# Recognition of a DUF192 protein by a helical minibinder

The target was a DUF192 domain-containing protein from Methanosarcinaceae, and its sequence here may represent a single domain. Its binding site combined helix, strand and loop surfaces, with aromatic and aliphatic side chains interspersed with basic ones.

Target sequence: MILKSNGNTVASDVEFATTFFSQSKGLMFKKNVPNDYALVFVFDKPIKTSVHMLFVRFPIDVLFLDDSKRIIKATTLKPWLGTSSSEKIVKYIIEMKQHKISEHGLVEGEQLFFDVP

Starting binder, 94 residues: MEKEKLEKLLAKALRRLLKALQNNDVKEAAKAIKEAVDIADAYAELNGEDVDEPEFENDEEVIDLAKKILKDPNREKAIERLKKFYEEYEKQLQ

In silico complex, binder last:
């Protein structure tokens, strides 16, 4: 479960990508994901990185988070060709269906809450 | 058994795509993209997921996508991500 500080639920069906394989795969090949789904990338150490949409078949909202789980960057990427760089070191990336950023009013600087298993 | 066959076919289609992208071969990349999408949809159907609309209406859409991928200034990073995924995927199929 991913929560805002006010207790509002951003996502209730959370999958964690903690391995090289799961992070390489991301959301590739999927036709869609449910509105309450989120994939959370967890890096061993904070890193600069990029999201690339090759074989990601639907538009997604992407959040880049620092090690305090604060949103550094929030963007929407187009299927197949979208890309975004973190530009700063990040500990987490959250990928969700499009419109989640606007639906939940997610902004840079906002801290999110979720338990990493 | 059907899932295992589709997984092996997907691996072959992804290898074909990776080669085509590295060689700047638009026609081969388009063929590999369509093949991989069709296999991914067949796999999803075996898992009970709805796959009711084709991703591409005609060959020209796939060819146009392949052209855009190859012209993208970030294509080398996208190719590297695909290569990393493919290599791990192959290991898991052994």
């Amino acid at each position: 479960m991913i929560l805002k500080s006010n207790g509002n639920t951003v996502a209730s069906d959370v999958e964690f990508a903690t391995t090289f394989f799961s992070q390489s795969k991301g959301l590739m090949f999927k036709k869609n994901v449910p509105n309450d789904y989120a994939l959370v990338f967890v890096f061993d150490k904070p890193i600069k990185t990029s999201v690339h949409m090759l074989f990601v078949r639907f538009p997604i909202d992407v959040l880049f988070l620092d090690d305090s789980k604060r949103i550094i960057k929030a963007t929407t990427l187009k299927p197949w060709l979208g890309t975004s760089s973190s530009e700063k070191i990040v500990k987490y990336i959250i990928e969700m269906k499009q419109h989640k950023i606007s639906e939940h009013g997610l902004v840079e600087g906002e801290q999110l809450f979720f338990d990493v298993p | 058994m059907e899932k295992e066959k589709l997984e092996k076919l997907l691996a072959k289609a992804l290898r074909r795509l990776l080669k085509a992208l590295q060689n700047n071969d638009v026609k081969e990349a388009a063929k590999a993209i369509k093949e991989a999408v069709d296999i991914a949809d067949a796999y999803a159907e075996l898992n009970g997921e709805d796959v009711d609309e084709p991703e591409f209406e005609n060959d020209e859409e796939v060819i146009d996508l392949a052209k855009k991928i190859l012209k993208d200034p970030n294509r080398e990073k996208a190719i590297e991500r695909l290569k990393k995924f493919y290599e791990e995927y192959e290991k898991q199929l052994q």

All structures and effects on binding described here came from computational prediction, so they are plausible estimates and were not measured.

In the starting complex, the binder's helices 1 and 2 met target Phe29, Phe55 and Trp80, while helix 3 lay against target Leu54, Trp80 and Leu81. Helix 4 ran from target His52 to Phe20 and Phe21. Each trial changed the binder and was compared with the best design so far, called the reference.

## Helix 4 and the acidic side chains

Trial 1 introduced Glu55→Ala/Ala78→Leu/Phe85→Leu, and predicted binding was much weaker. Glu55, in a binder loop, had formed a salt bridge with target Arg57 and a hydrogen bond with target Trp80, and alanine could form neither. In helix 4, Phe85 had rested against target Phe21, Ser24, Lys25 and Phe29, whereas leucine only grazed that region. Position 78 shifted from target Leu54 to His52. Both the lost polar bonds and the lost aromatic packing were plausible causes.

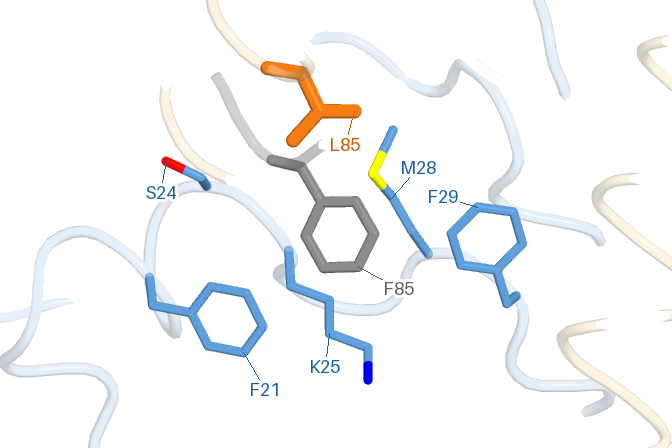
Phe85→Leu, with the old side chain in gray, the new one in orange, and target Phe21, Ser24, Lys25, Met28 and Phe29 in blue. Only one of the repeated predictions is pictured each time, with dashes for its possible hydrogen bonds; the description keeps to bonds found in a majority of the models.

In trial 2, Asp64→Glu left predicted affinity essentially unchanged. Neither side chain at this helix 3 position made a lasting contact with the target, and the charge was conserved. The change was not kept.

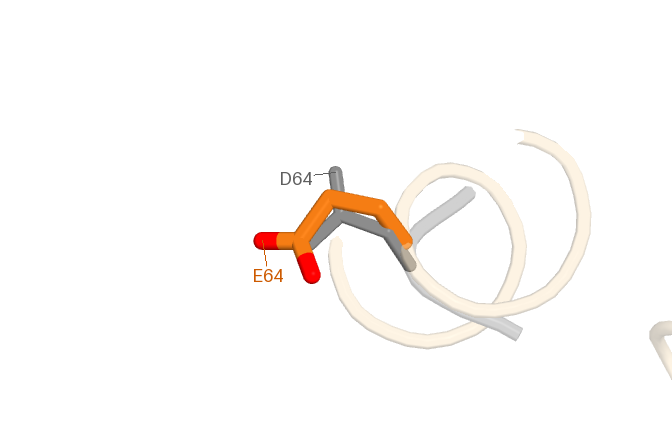
Asp64→Glu, with no target residue near enough to be drawn.

## The nonpolar faces of helices 1, 2 and 4

Trial 3 combined Leu14→Met/Ile33→Val/Asp41→Arg, and predicted affinity fell sharply. In the reference, Leu14 of helix 1 touched target Phe29 and Phe55. In helix 2, Ile33 touched target Trp80, and Asp41 paired with target Arg57. The variant could not be placed reliably on the target, so its contacts were unknown. Replacing a salt bridge with like charges may have contributed, although that change was not tested alone.

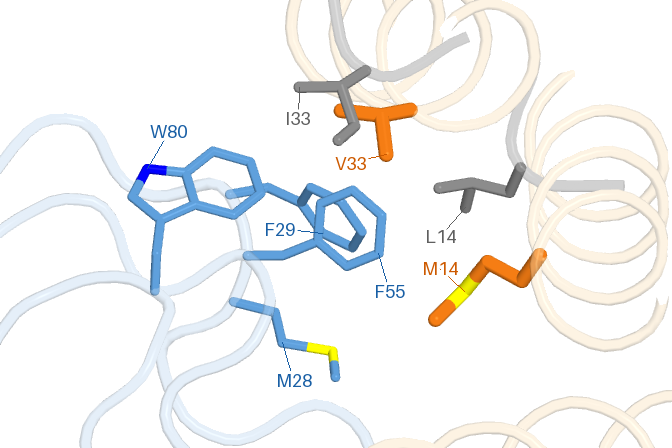
Leu14→Met/Ile33→Val beside target Met28, Phe29, Phe55 and Trp80.

With Lys77→Asn/Leu82→Ile/Phe85→Gln in trial 4, predicted binding became far weaker. Within helix 4, Asn77 lost the lysine's contact with target His52, while Ile82 reached His52 as well as Leu54. Gln85 retained only target Ser24. A new hydrogen bond from binder Arg81 to the backbone of target Ser50 evidently did not compensate. As in trial 1, the result was consistent with a need for a broad nonpolar ring at position 85.

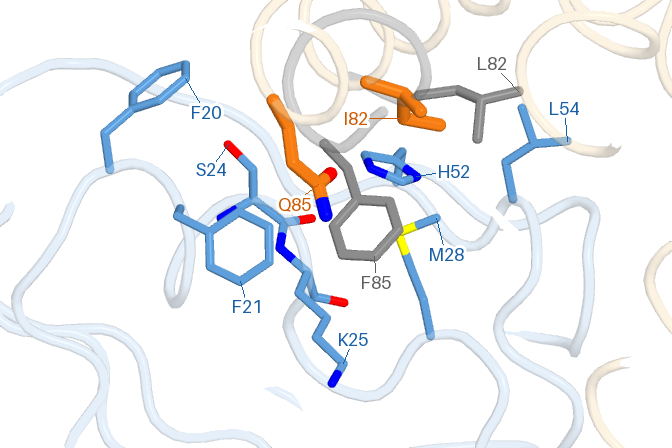
Phe85→Gln/Leu82→Ile with nearby target residues, including Phe21, Ser24, His52 and Leu54.

Val37→Thr, in trial 5, made little difference to predicted binding. Threonine resembles valine in shape, and it occupied the same place on helix 2 against target Phe55 and Trp80. Binder Leu82 also gained contact with target Met28. The hydroxyl group appeared to be tolerated without benefit, and the starting design remained the reference.

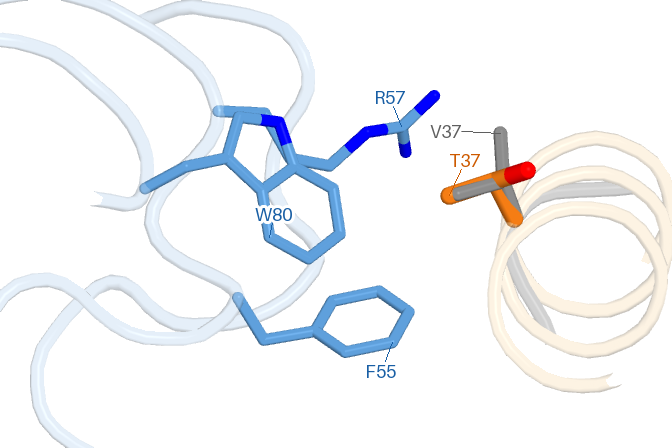
Val37→Thr near target Phe55, Arg57 and Trp80.

## Helix 4 between target Phe20 and His52

Trial 6 made the single change Glu88→Ala, and predicted affinity increased. Glutamate had lain against target Phe21, whereas alanine contacted both Phe20 and Phe21. A methyl group probably suited these rings better than a carboxylate, which is costly to shield from water, and alanine also favors helices. Elsewhere, binder Ala40 gained target Phe29 and binder Glu55 and Phe56 settled against target Trp80, while some packing on target His52, Leu54 and Leu81 was lost. This design became the reference.

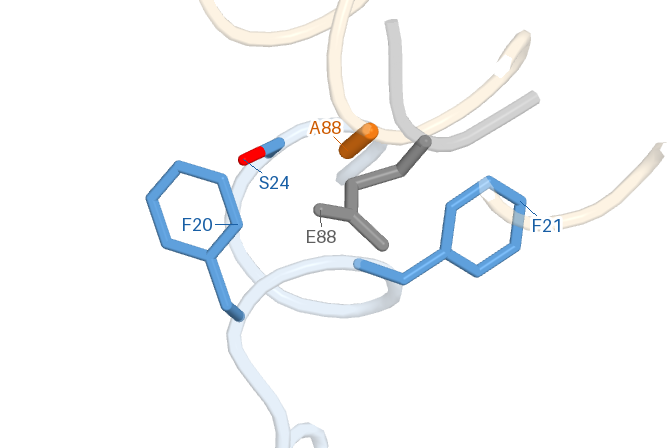
Glu88→Ala beside target Phe20, Phe21 and Ser24.

In trial 7, Lys77→Met/Arg81→Lys/Lys84→Arg strengthened predicted binding. Position 77 exchanged a hydrogen bond to target Ser85 for packing against target His52 and Thr83, a role suited to methionine's flexible, uncharged chain. Lys81 kept the arginine's contacts with target Met28 and His52, including the bond to the His52 backbone, but bonded to the backbone of Leu54 in place of Lys25.

Arg84 rested on target Phe20, which the lysine had scarcely reached, and binder Asn74 gained a hydrogen bond to target Thr83. No single change could be credited, and all three were carried into the new reference alongside Ala88.

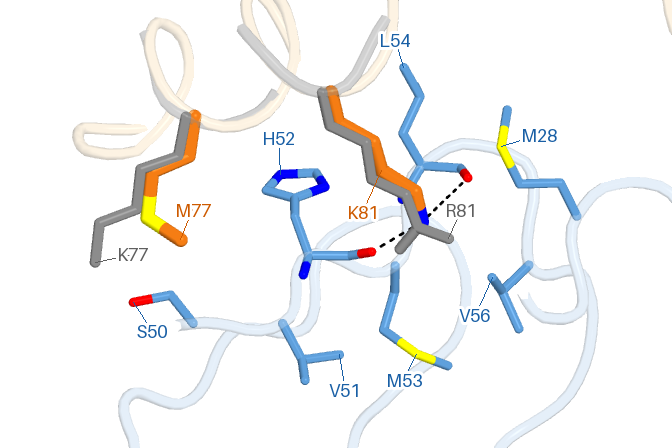
Arg81→Lys/Lys77→Met with surrounding target residues, including Met28, Ser50, His52 and Leu54.

## Around target Trp80 and Phe21

Trial 8 tested Leu65→Met, and predicted affinity decreased. Both side chains reached from helix 3 to target Trp80, so the contacts did not explain the difference. Branched leucine may have fitted the ring better, or given up less freedom on binding. Leucine was retained.

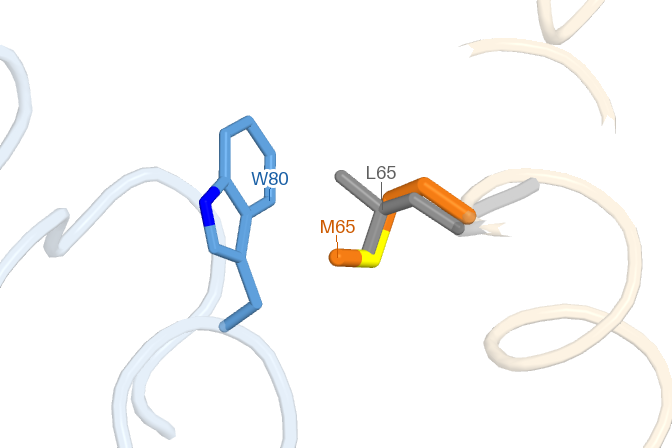
Leu65→Met next to target Trp80.

After Tyr89→Phe in trial 9, predicted binding was about the same. Either ring on helix 4 lay against target Phe21, suggesting that the hydroxyl contributed little. The reference kept its tyrosine.

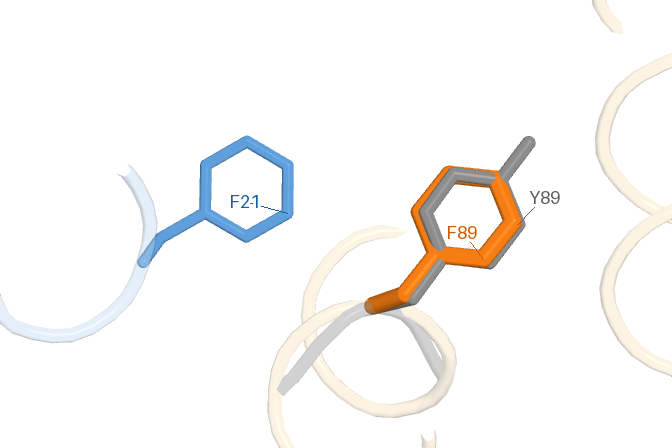
Tyr89→Phe next to target Phe21.

Ile33→Lys/Ile69→Tyr/Tyr89→Leu, in trial 10, greatly reduced predicted affinity. On helix 3, Tyr69 extended beyond target Leu81 to His52, Leu54 and Trp80, and bonded to the Trp80 backbone. However, Lys33 brought a charged side chain against target Phe55 and Trp80, and Leu89 nearly lost touch with target Phe21. Those costs, or crowding by the larger tyrosine, may have outweighed the added contacts.

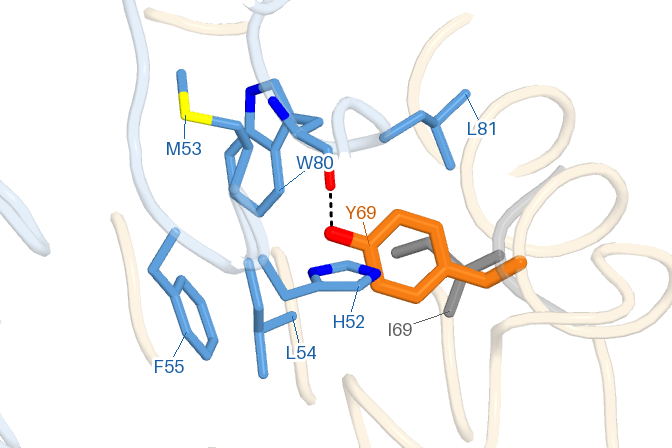
Ile69→Tyr among target residues including His52, Leu54, Trp80 and Leu81.

Trial 11 introduced Ile33→Met/Leu65→Pro/Met77→Ala, which made predicted binding much weaker. Met33 added target Phe55 to its Trp80 contact, and Pro65 still touched Trp80. Ala77 kept target His52 but lost Thr83, and the hydrogen bond from binder Asn74 to Thr83 disappeared. Proline lacks a backbone amide hydrogen and could also have disturbed helix 3, though its effect was not isolated.

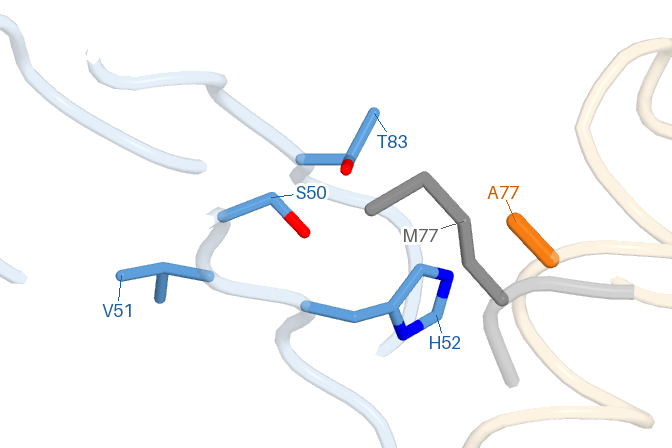
Met77→Ala near target Ser50, Val51, His52 and Thr83.

## Helices 3 and 4 and the target strands

In trial 12, Ala78→Val/Lys81→Glu/Phe85→Leu weakened predicted binding. Val78 touched target Leu54 in addition to His52. Glu81 stayed against target His52 but lost Met28 and the backbone hydrogen bonds, as expected of a carboxylate that cannot donate to carbonyl oxygens. Leu85 kept target Lys25, Met28 and Phe29 but no longer reached Phe21 or Ser24. Either set of losses could have accounted for the decline.

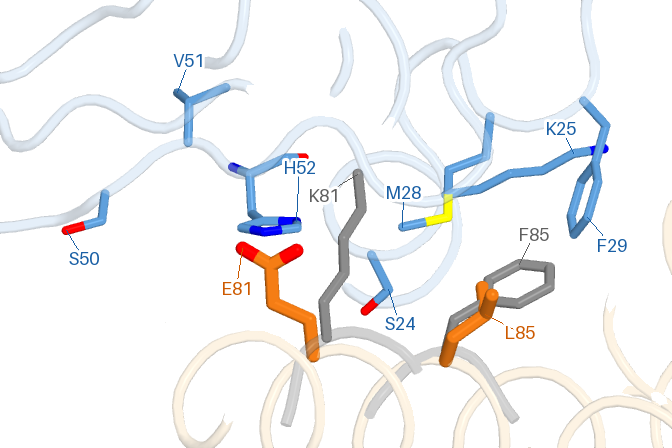
Phe85→Leu/Lys81→Glu with target residues including Lys25, Met28, Phe29 and His52.

Trial 13, Val62→Ala, had no appreciable effect on predicted affinity. Neither residue at this helix 3 site engaged the target consistently. Binder Phe56 lost its contact with target Trp80, apparently at little cost, and the change was not adopted.

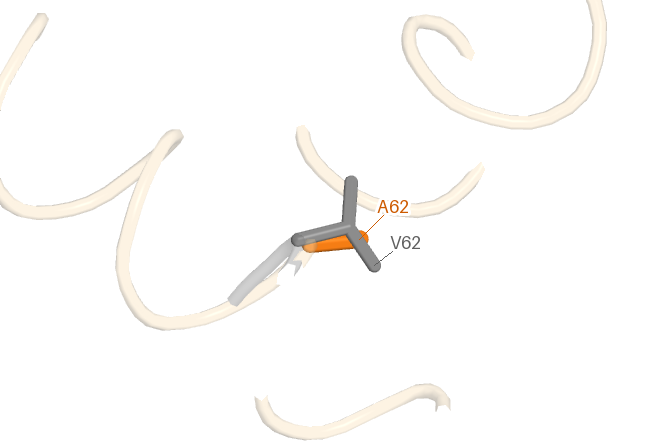
Val62→Ala, with no target residue within drawing range.

With Lys68→Asp/Ala78→Val/Gln92→Val in trial 14, predicted affinity dropped steeply. Positions 68 and 92 still touched target Leu81 and Phe21, respectively, and Val78 again added target Leu54. Meanwhile, binder Asn74 and Met77 both lost their hold on target Thr83. The bulkier valine might have displaced the start of helix 4, but it had caused no such loss in trial 12, so the cause remained uncertain.

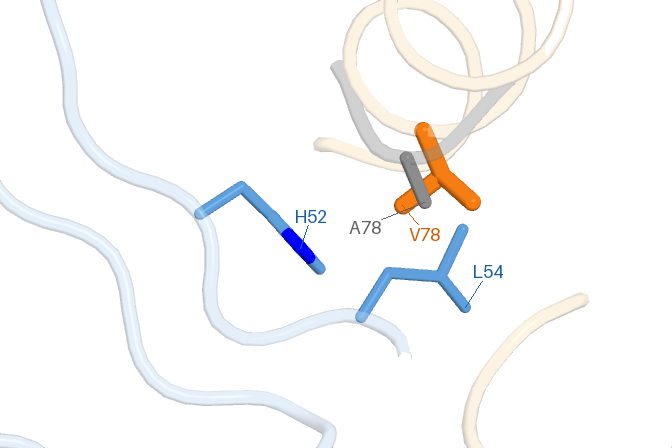
Ala78→Val beside target His52 and Leu54.

Trial 15 combined Lys81→Ala/Leu82→Tyr/Arg84→Pro, and predicted binding was far weaker. Ala81 touched target His52 but could not reproduce the lysine's hydrogen bonds to the target backbone. Tyr82 pressed against target Met28 and Leu54, where leucine had made only marginal contact with the target. Pro84 remained on target Phe20 but probably strained helix 4, and the extra packing did not offset the losses.

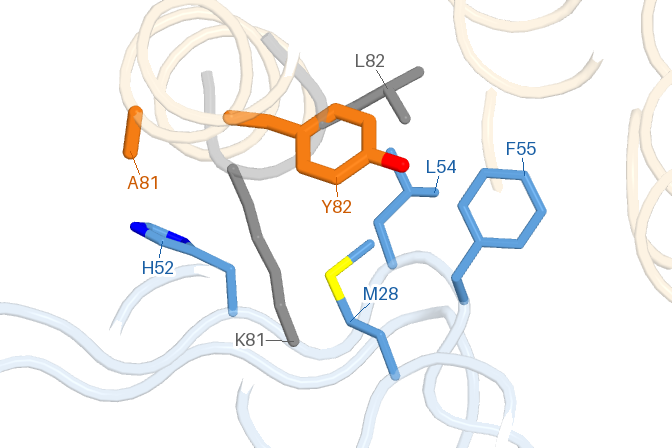
Lys81→Ala/Leu82→Tyr, with the old binder superposed on the new pose, near target Met28, His52, Leu54 and Phe55.

## Helix 2 and the adjoining loop

In trial 16, Ile33→Tyr/Glu53→Tyr/Glu55→His produced a large decrease in predicted affinity. In the reference, Ile33 met target Trp80, Glu53 made a backbone hydrogen bond with target Lys31, and Glu55 engaged target Arg57 and Trp80. No dependable arrangement of the complex emerged for the variant. Loss of the salt bridge and crowding at position 33 were therefore only possible explanations.

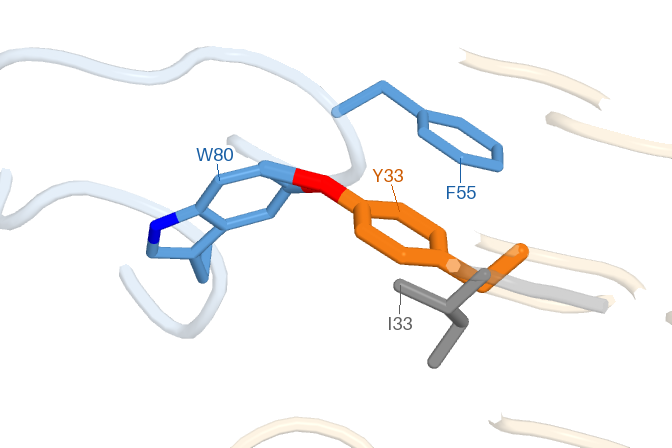
Ile33→Tyr near target Phe55 and Trp80.

## The interface as a whole

The best design was that of trial 7, carrying Lys77→Met/Arg81→Lys/Lys84→Arg/Glu88→Ala. Its predicted binding was much stronger than that of the starting design, and its interface was modelled with confidence.

Final sequence: MEKEKLEKLLAKALRRLLKALQNNDVKEAAKAIKEAVDIADAYAELNGEDVDEPEFENDEEVIDLAKKILKDPNREMAIEKLKRFYEAYEKQLQ

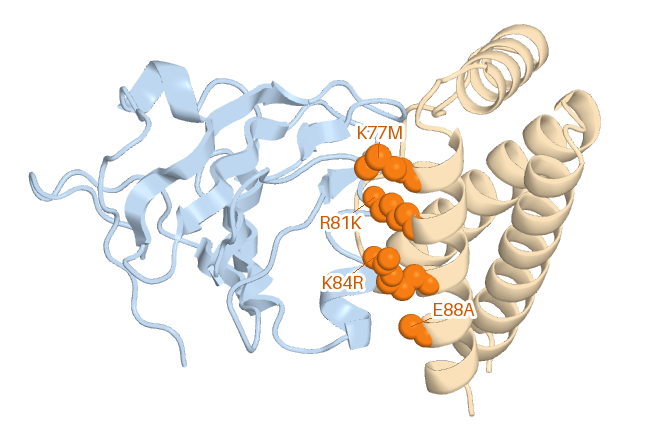
The final complex, with the target in pale blue, the binder in pale orange, and side chains that differ from the start as orange spheres.

The predictions favored a largely nonpolar binder face with well-placed polar anchors. Binder Leu14, Ile33, Val37 and Leu65 covered target Phe29, Phe55 and Trp80. Leucine was preferred to methionine at 65, while threonine was tolerated at 37. Against target Phe20 and Phe21, alanine was preferred to glutamate at 88, and either tyrosine or phenylalanine served at 89.

Evidence from combined changes, which was less direct, favored an aromatic ring at binder position 85, methionine at 77 against target His52 and Thr83, lysine at 81 to donate hydrogen bonds to the target backbone, and arginine at 84 on target Phe20. It also favored acidic residues at 41 and 55, facing target Arg57. The variants predicted to bind more weakly argued against removing these anchors, placing proline within helices, or putting charge or extra bulk at position 33. Larger side chains at 69, 78 or 82 could add contacts, but never rescued the combinations in which they appeared.